# Designing a minibinder against a Chloroflexota aspartic protease family protein

The target was a retroviral-like aspartic protease family protein from Chloroflexota.

Target sequence: MTIFRFGPASGGEPSPIVSIDLTDEISHSTLSNLTALVDTGADGTLIPLNILQEAGFRPSRQRRRFYTAREDQSPEIVIGYSVLLRIGHFELHDVDIYASRSISEIILGRDVLNRLTFTYDGPQSILEILDAG

Starting binder sequence: SDEVDEIFEILRQYSDLSSDEYSGLASLLEYLDGDIDEETAREELRAALRSAKRRIRRARRSGRASRREVRRLIRLYNSLREEFVRLFGEYEDD

Predicted complex (target, then binder):
């Protein structure tokens, strides 16, 4: 399925959420049917740390500074994981996702979104993935 | 560096780190990059060590943890303490 209906967001308008699967390229552990927020304002793709720990995913050597919208806060250093990301019938290989203690939901950022062609249809409250790659 | 490699080996070896233990190790990476000062990194790693020691105590008191699980927690604590000593010198338990 490549069409996703908007879902609830805390304290705000319905938001573009999608379903993804992740496979750890190191351990080959798989997480299925994860809910992720599409966020064109985010540089990187982030996931709550506990989700990866429970699944036995193995960290890569990648790390990034995660900056919040608040310029007066210190960035968080987030540790990367190399994964296969599946969204609908599209597969993205060699995706680096970053584990964070400070979030409660998965954020799909521009590092993933720039590899997709999708439509955001506000009046119908849907997001459709047209192409990957 | 060898120091960064040791930190990632701990991260790879222990898939069940507490939030404090993970933050302590991540702070060491920031410190080695020069992004935070020694005092900050030391205090974050102290919090990680306190968490690891508390988990050992709870495992022993619960009666549900196997001997193997307790030994694994002790090895985690010792690995964190070795990093502290290597980077910051003497570590005193609270």
């Amino acid at each position: 399925m490549t069409i996703f209906r908007f879902g609830p967001a805390s304290g705000g308008e319905p938001s573009p959420i999608v379903s993804i699967d992740l496979t750890d390229e190191i351990s080959h552990s798989t997480l299925s049917n994860l809910t992720a927020l599409v966020d064109t304002g985010a540089d990187g793709t982030l996931i709550p740390l506990n989700i990866l720990q429970e699944a036995g995913f193995r960290p890569s050597r990648q790390r990034r500074r995660f900056y919040t919208a608040r310029e007066d806060q210190s960035p968080e250093i987030v540790i990367g994981y190399s994964v296969l990301l599946r969204i609908g019938h599209f597969e993205l290989h060699d995706v680096d996702i970053y584990a964070s203690r400070s979030i409660s939901e998965i954020i799909l950022g521009r590092d993933v979104l720039n590899r997709l062609t999708f439509t955001y249809d506000g009046p119908q409250s849907i997001l459709e993935i047209l192409d990957a790659g | 560096s060898d120091e960064v490699d040791e930190i990632f080996e701990i991260l790879r070896q222990y898939s069940d780190l507490s939030s404090d233990e993970y933050s302590g190790l991540a702070s060491l990476l920031e410190y080695l990059d020069g992004d935070i000062d020694e005092e900050t990194a030391r205090e974050e790693l102290r919090a990680a060590l306190r968490s690891a020691k508390r988990r050992i105590r709870r495992a022993r008191r619960s009666g549900r943890a196997s001997r193997r699980e307790v030994r694994r927690l002790i090895r985690l604590y010792n690995s964190l303490r070795e990093e502290f000593v290597r980077l910051f010198g003497e570590y005193e338990d609270d």

All structures were computed, and the effect of each replacement was inferred from the predicted interface rather than measured.

## The binder's first two helices

The first design combined L11M in binder helix 1 with Y22H and D33E in helix 2, and was predicted to bind more weakly than the starting sequence. Neither binder could be placed reliably on the target, so no contact explained the difference.

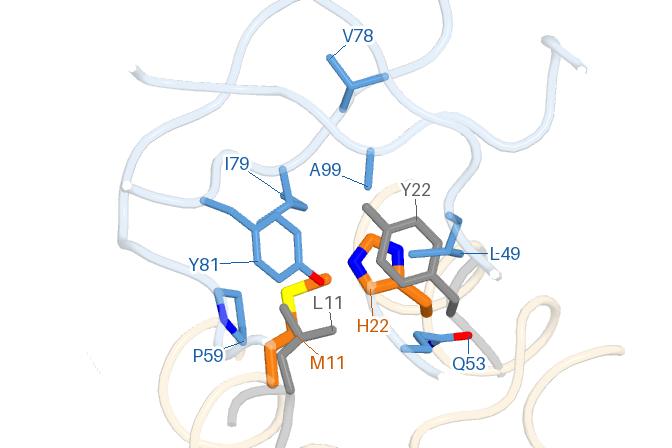
Y22H and L11M are shown with target L49, Q53, I79 and A99, with old side chains gray, new ones orange and target residues blue. Each close-up shows one of several predicted models, with close polar atoms joined by dashes; only those that persist from model to model count as bonds in the text.

Y22L alone also gave a poorer predicted binder than the start. Leucine kept the position hydrophobic but lacked tyrosine's ring and hydroxyl. Either might have mattered, though the binding mode remained uncertain.

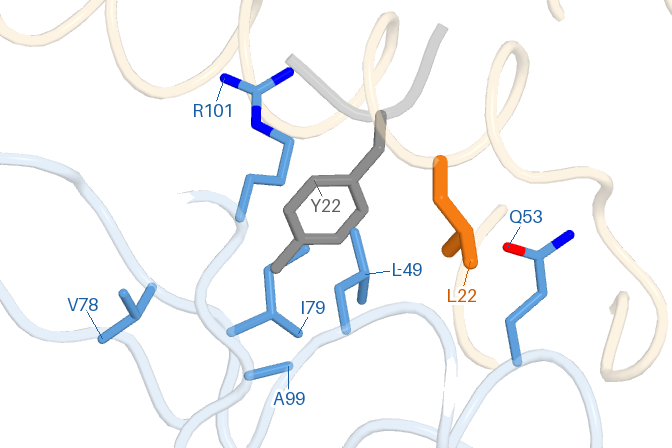
Y22L is shown with target L49, I79, A99 and R101.

D5Y in helix 1, together with S23E and L29R in helix 2, was predicted to diminish binding. All three replacements altered charge and added bulk, but without a dependable pose the cause was unclear. The starting sequence remained the best design so far.

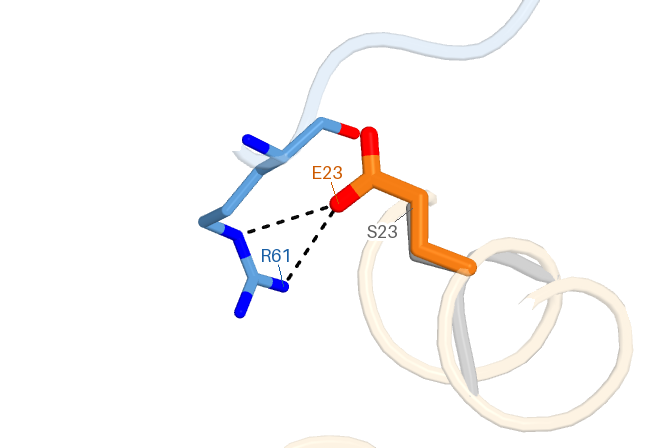
S23E is shown with target R61, with the old binder laid onto the new pose.

## Along the target's arginine-rich stretch

D35N, in the loop after helix 2, was predicted to boost binding and was carried forward. The binder now had a credible pose, in which N35 just grazed target R65. So faint a contact hardly explained the gain, particularly as the replacement removed a negative charge near an arginine.

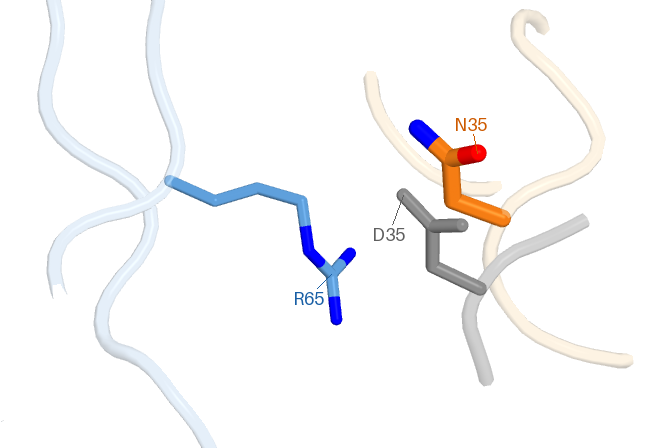
D35N is shown with target R65.

The next design added F8Y in helix 1 and S19Y and L29A in helix 2, and was predicted to bind more tightly. Binder F8 had rested against target P59, S60 and R61. Y8 kept that packing, and its hydroxyl allowed hydrogen bonds to the target's S60 backbone and to R63. Binder Y19 lay against target L49 and R101, where serine had scarcely reached R101, while A29 touched target R63 as leucine had.

Elsewhere, binder L11 gained packing on target I79, as did binder E30 on target R63. Binder Y22 lost its packing on target R101, and binder R12 approached the like-charged target R58. All three replacements were kept, although their contributions could not be separated.

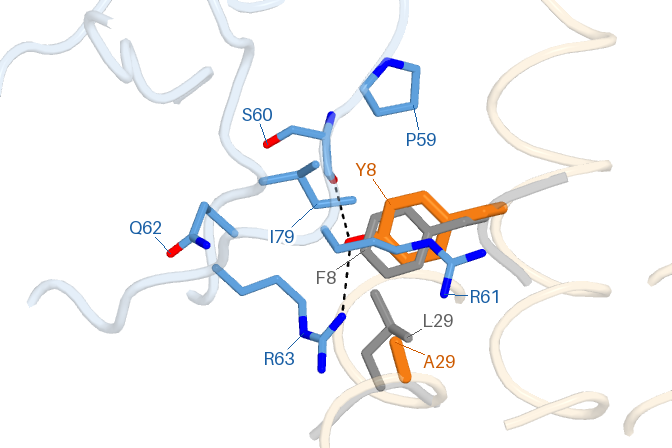
F8Y and L29A are shown with target P59, S60, R61 and R63.

V4T and Y8W in helix 1, with the reversion N35D, made a far poorer predicted binder. The pose became unreliable, leaving no support for Y8's hydrogen bonds or for a backbone hydrogen bond that had by then linked binder N35 to target R65. Tryptophan may have fitted tyrosine's site badly, but the design also undid a favorable replacement.

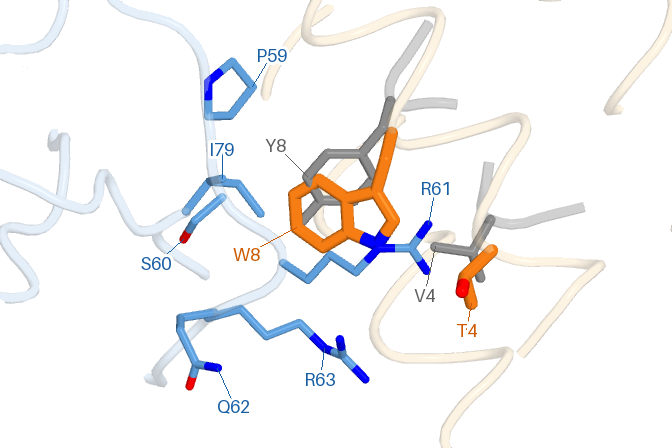
Y8W and V4T are shown with target P59, S60, R61 and R63.

Combining Y8E, S27I and N35E was expected to hurt greatly, and again no clear pose emerged. Glutamate offered no ring to lay against target P59, and binder position 35 was acidic once more. Binder S27 had only brushed target I77. No single replacement could be blamed, and none was kept.

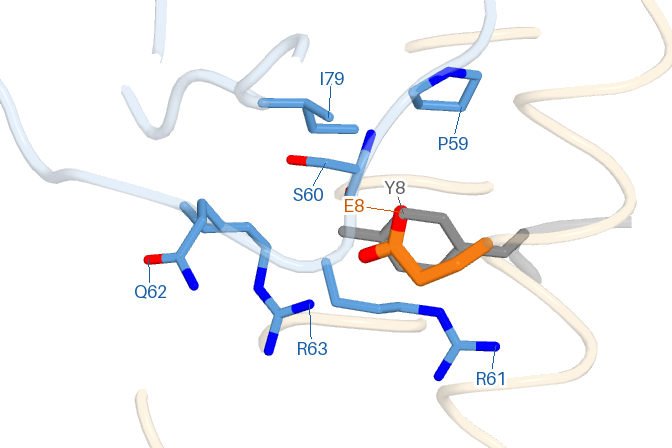
Y8E is shown with target P59, S60, R61 and R63, with the variant laid onto the earlier design's pose.

## Helix 2 and the target's strands

S23Q was predicted to tighten binding and gave the best design so far. Serine had made no consistent contact, whereas the longer glutamine reached target E76 and hydrogen-bonded to the backbone of target I77. An amide suits the exposed backbone of a strand, which probably accounted for the gain. Binder V4 also settled against target R61, and binder L11 and Y14 gained backbone hydrogen bonds with target Q53, while N35 lost its bond to target R65.

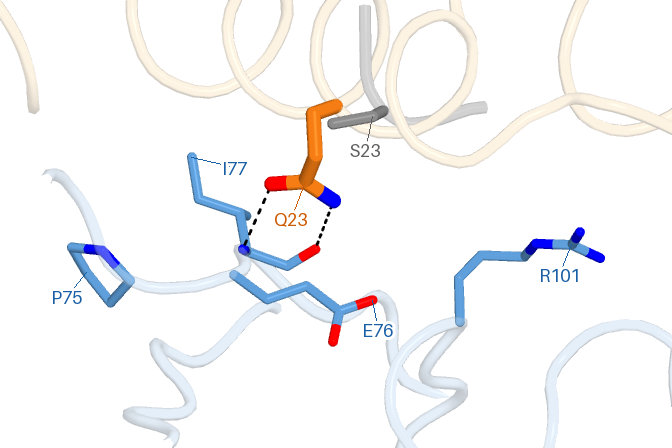
S23Q is shown with target P75, E76, I77 and R101.

A design carrying L11F, Y22A, S27N and E30P was predicted to bind far more weakly, and could not be placed with confidence. Binder Y22 had nestled among target L49, I79, A99 and R101, hydrogen-bonding to the backbones of I79 and A99. Alanine could not fill that role. Proline removed binder E30's salt bridges to target R63 and R65 and may have distorted helix 2. Either loss was a plausible cause, as was extra bulk at position 11.

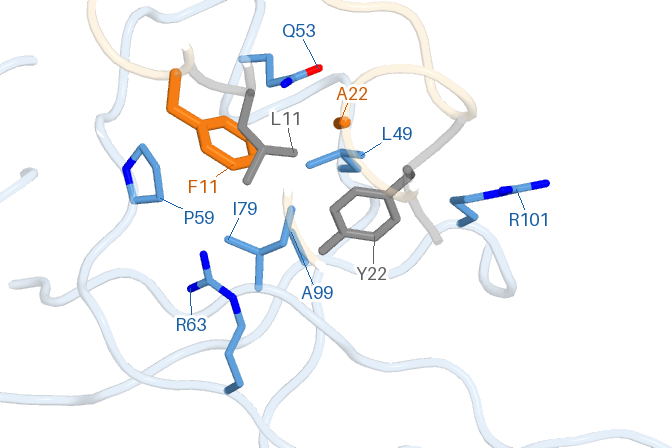
Y22A and L11F are shown with target L49, Q53, I79, A99 and R101.

E30Q by itself was predicted to diminish binding sharply and was not kept. Binder E30 had lain against target R63 and I77 while pairing with R63 and R65; with glutamine, the pose was uncertain. Because the two side chains are nearly the same size, the result pointed to the negative charge.

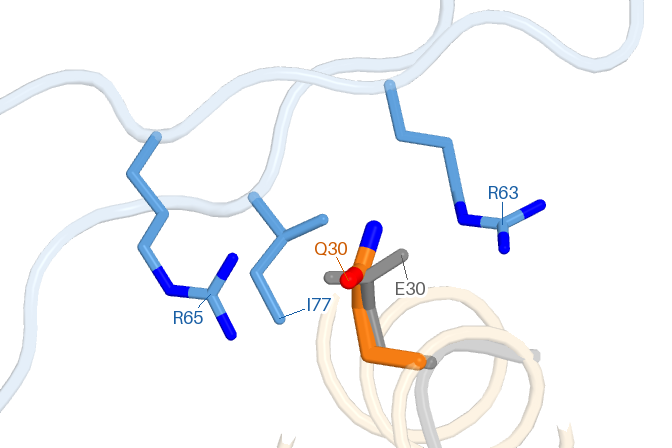
E30Q is shown with target R63, R65 and I77, with the variant laid onto the earlier design's pose.

## Around target Q53, R101 and R63

L11I in helix 1 yielded a better predicted binder and was carried forward. Isoleucine retained the backbone hydrogen bond with target Q53 but gave up leucine's packing on target I79. Binder S1 gained a backbone hydrogen bond with target R61, and Y8 lost its packing on target S60. These mixed changes offered no clear explanation.

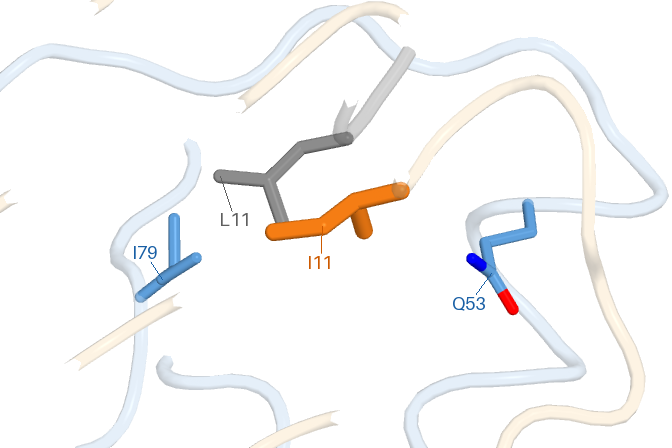
L11I is shown with target Q53 and I79.

Y19D was expected to hurt considerably. The binder's tyrosine had spread across target E76, R101 and S102, whereas aspartate made only a salt bridge to R101. Binder I11 and S15 also lost contacts with target Q53, and Y22 lost its bond to the target's I79 backbone. A charge pair apparently could not replace the ring's broad surface, so Y19 stayed.

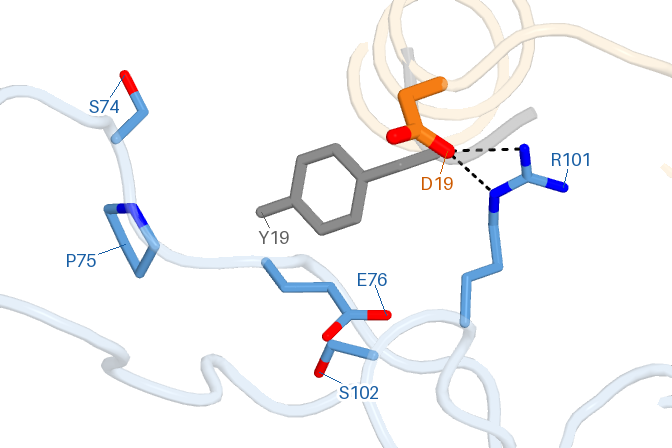
Y19D is shown with target E76, R101 and S102.

E30Q, tried again on the design containing I11, once more gave a much poorer predicted binder. Here binder E30 had touched target R63 and I77 but formed a salt bridge only with R63. Neutralizing it still left no trustworthy pose, strengthening the case for an acid at this position.

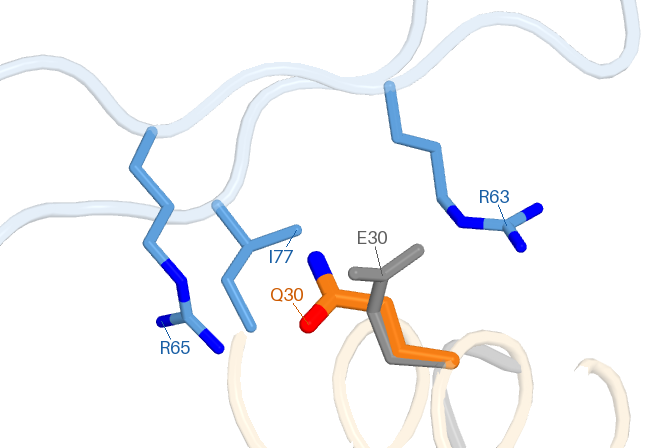
E30Q is shown with target R63, R65 and I77, with the variant overlaid on the earlier design's pose.

D16N, in the loop between helices 1 and 2, left predicted binding essentially unchanged and was not adopted. Aspartate had made no lasting contact, and asparagine only skimmed target Q53, on which binder S15 no longer packed. The position seemed peripheral.

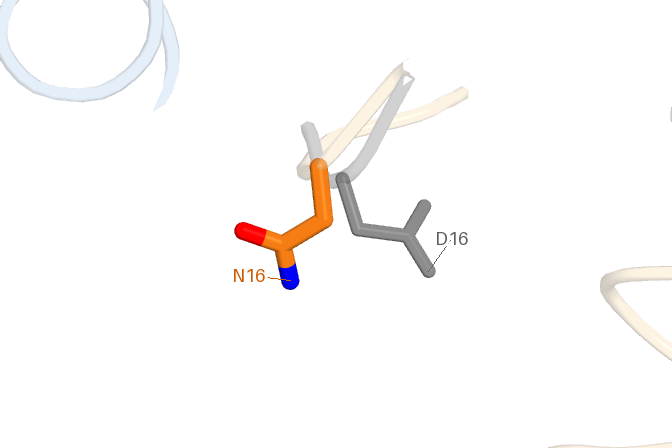
D16N is shown with no target residue close enough to be drawn.

With Y8Q, the binder was predicted to bind much more weakly. Y8 had packed against target P59 and I79 and hydrogen-bonded to target R63 and the S60 backbone; glutamine gave no definite pose. Since glutamine can also form hydrogen bonds, the site probably needed the rigid ring to supply packing and hold the polar group in place.

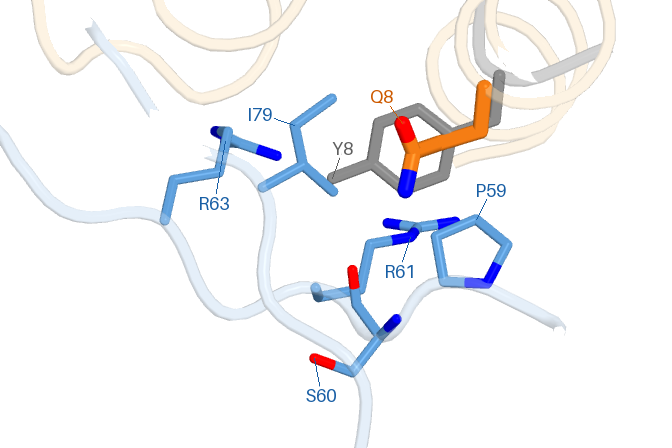
Y8Q is shown with target P59, S60, R63 and I79, with the variant laid onto the earlier design's pose.

I11L, D16N, S18T and E82R together were predicted to boost binding, producing the best design so far. The restored binder L11 kept its backbone bond with target Q53 and now packed against target L49 and P59, while Y8 regained its packing on target S60. In the binder's loop, N16 lightly touched target N50, Q53 and E54, and T18 grazed target R101 as serine had. Position 82, in helix 4, made no persistent contact before or after.

Leucine's packing may have helped, but isoleucine had been preferred when that replacement was tested alone. The gain could therefore be assigned only to the combination.

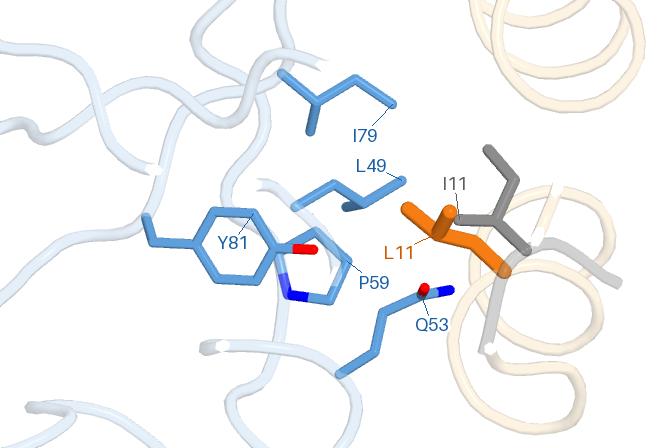
I11L is shown with target L49, Q53, P59 and I79.

## Around target P59 and E76

Y8F, S15P and Y19N were together expected to hurt badly, and the design had no reliable pose. Phenylalanine lacked the hydroxyl that bonded to target S60 and R63, and asparagine lacked the ring that covered target E76 and R101. Binder S15 had had little contact with target Q53, but proline could have reshaped its loop. These effects were inseparable, and none of the replacements was kept.

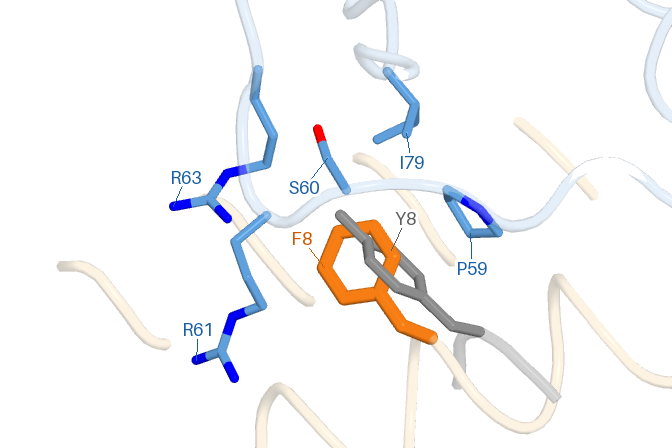
Y8F is shown with target P59, S60, R61, R63 and I79.

The reversion Q23S made a far poorer predicted binder. Glutamine had packed against target E76 and I77 and bonded to the I77 backbone, whereas serine held no stable contact. Binder S1 and V4 lost contacts with target R61, as did Y8 with target I79. New contacts from binder L11, L17 and N35, to target I79, Q53 and R65 respectively, evidently did not compensate. Both directions of this replacement thus favored glutamine, probably for its reach.

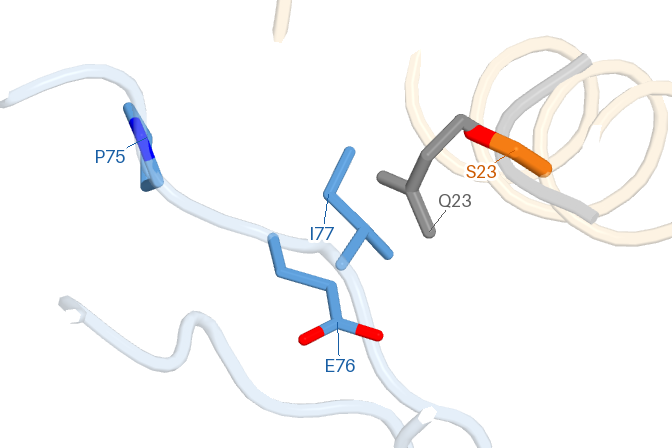
Q23S is shown with target P75, E76 and I77.

## The whole interface

The best design overall carried F8Y, D16N, S18T, S19Y, S23Q, L29A, D35N and E82R. It had a confidently modelled interface and was predicted to bind far more tightly than the start.

Final binder sequence: SDEVDEIYEILRQYSNLTYDEYQGLASLAEYLDGNIDEETAREELRAALRSAKRRIRRARRSGRASRREVRRLIRLYNSLRREFVRLFGEYEDD

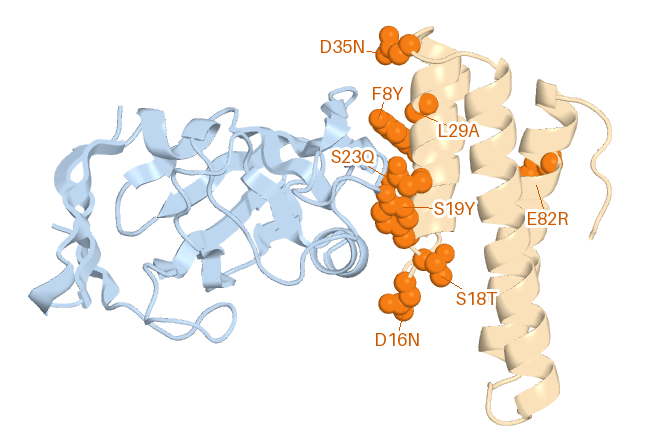
The final complex is shown with the target pale blue, the binder pale orange and the side chains that differ from the start as orange spheres.

The predictions favored a binder that combined aromatic packing with hydrogen bonds to the target's backbone. Single replacements supported tyrosine at binder position 8, against target P59 to R61 and R63; tyrosine at 19, across target E76 and R101; and glutamine at 23, reaching the target's I77 backbone. Tyrosine was also preferred at 22, where it bonded to the backbones of target I79 and A99.

They also favored acids facing target R61, R63 and R65, most clearly glutamate at binder position 30. Binder D5 and D33 paired with target R61 and R63 respectively, although neither was tested alone. Leucine or isoleucine suited position 11, depending on context, and asparagine was preferred to aspartate at 35.

The replacements to avoid, by these predictions, were those that removed the tyrosine rings at 8, 19 or 22, shortened Q23 or neutralized E30. Even a new salt bridge at position 19 did not make up for the lost ring.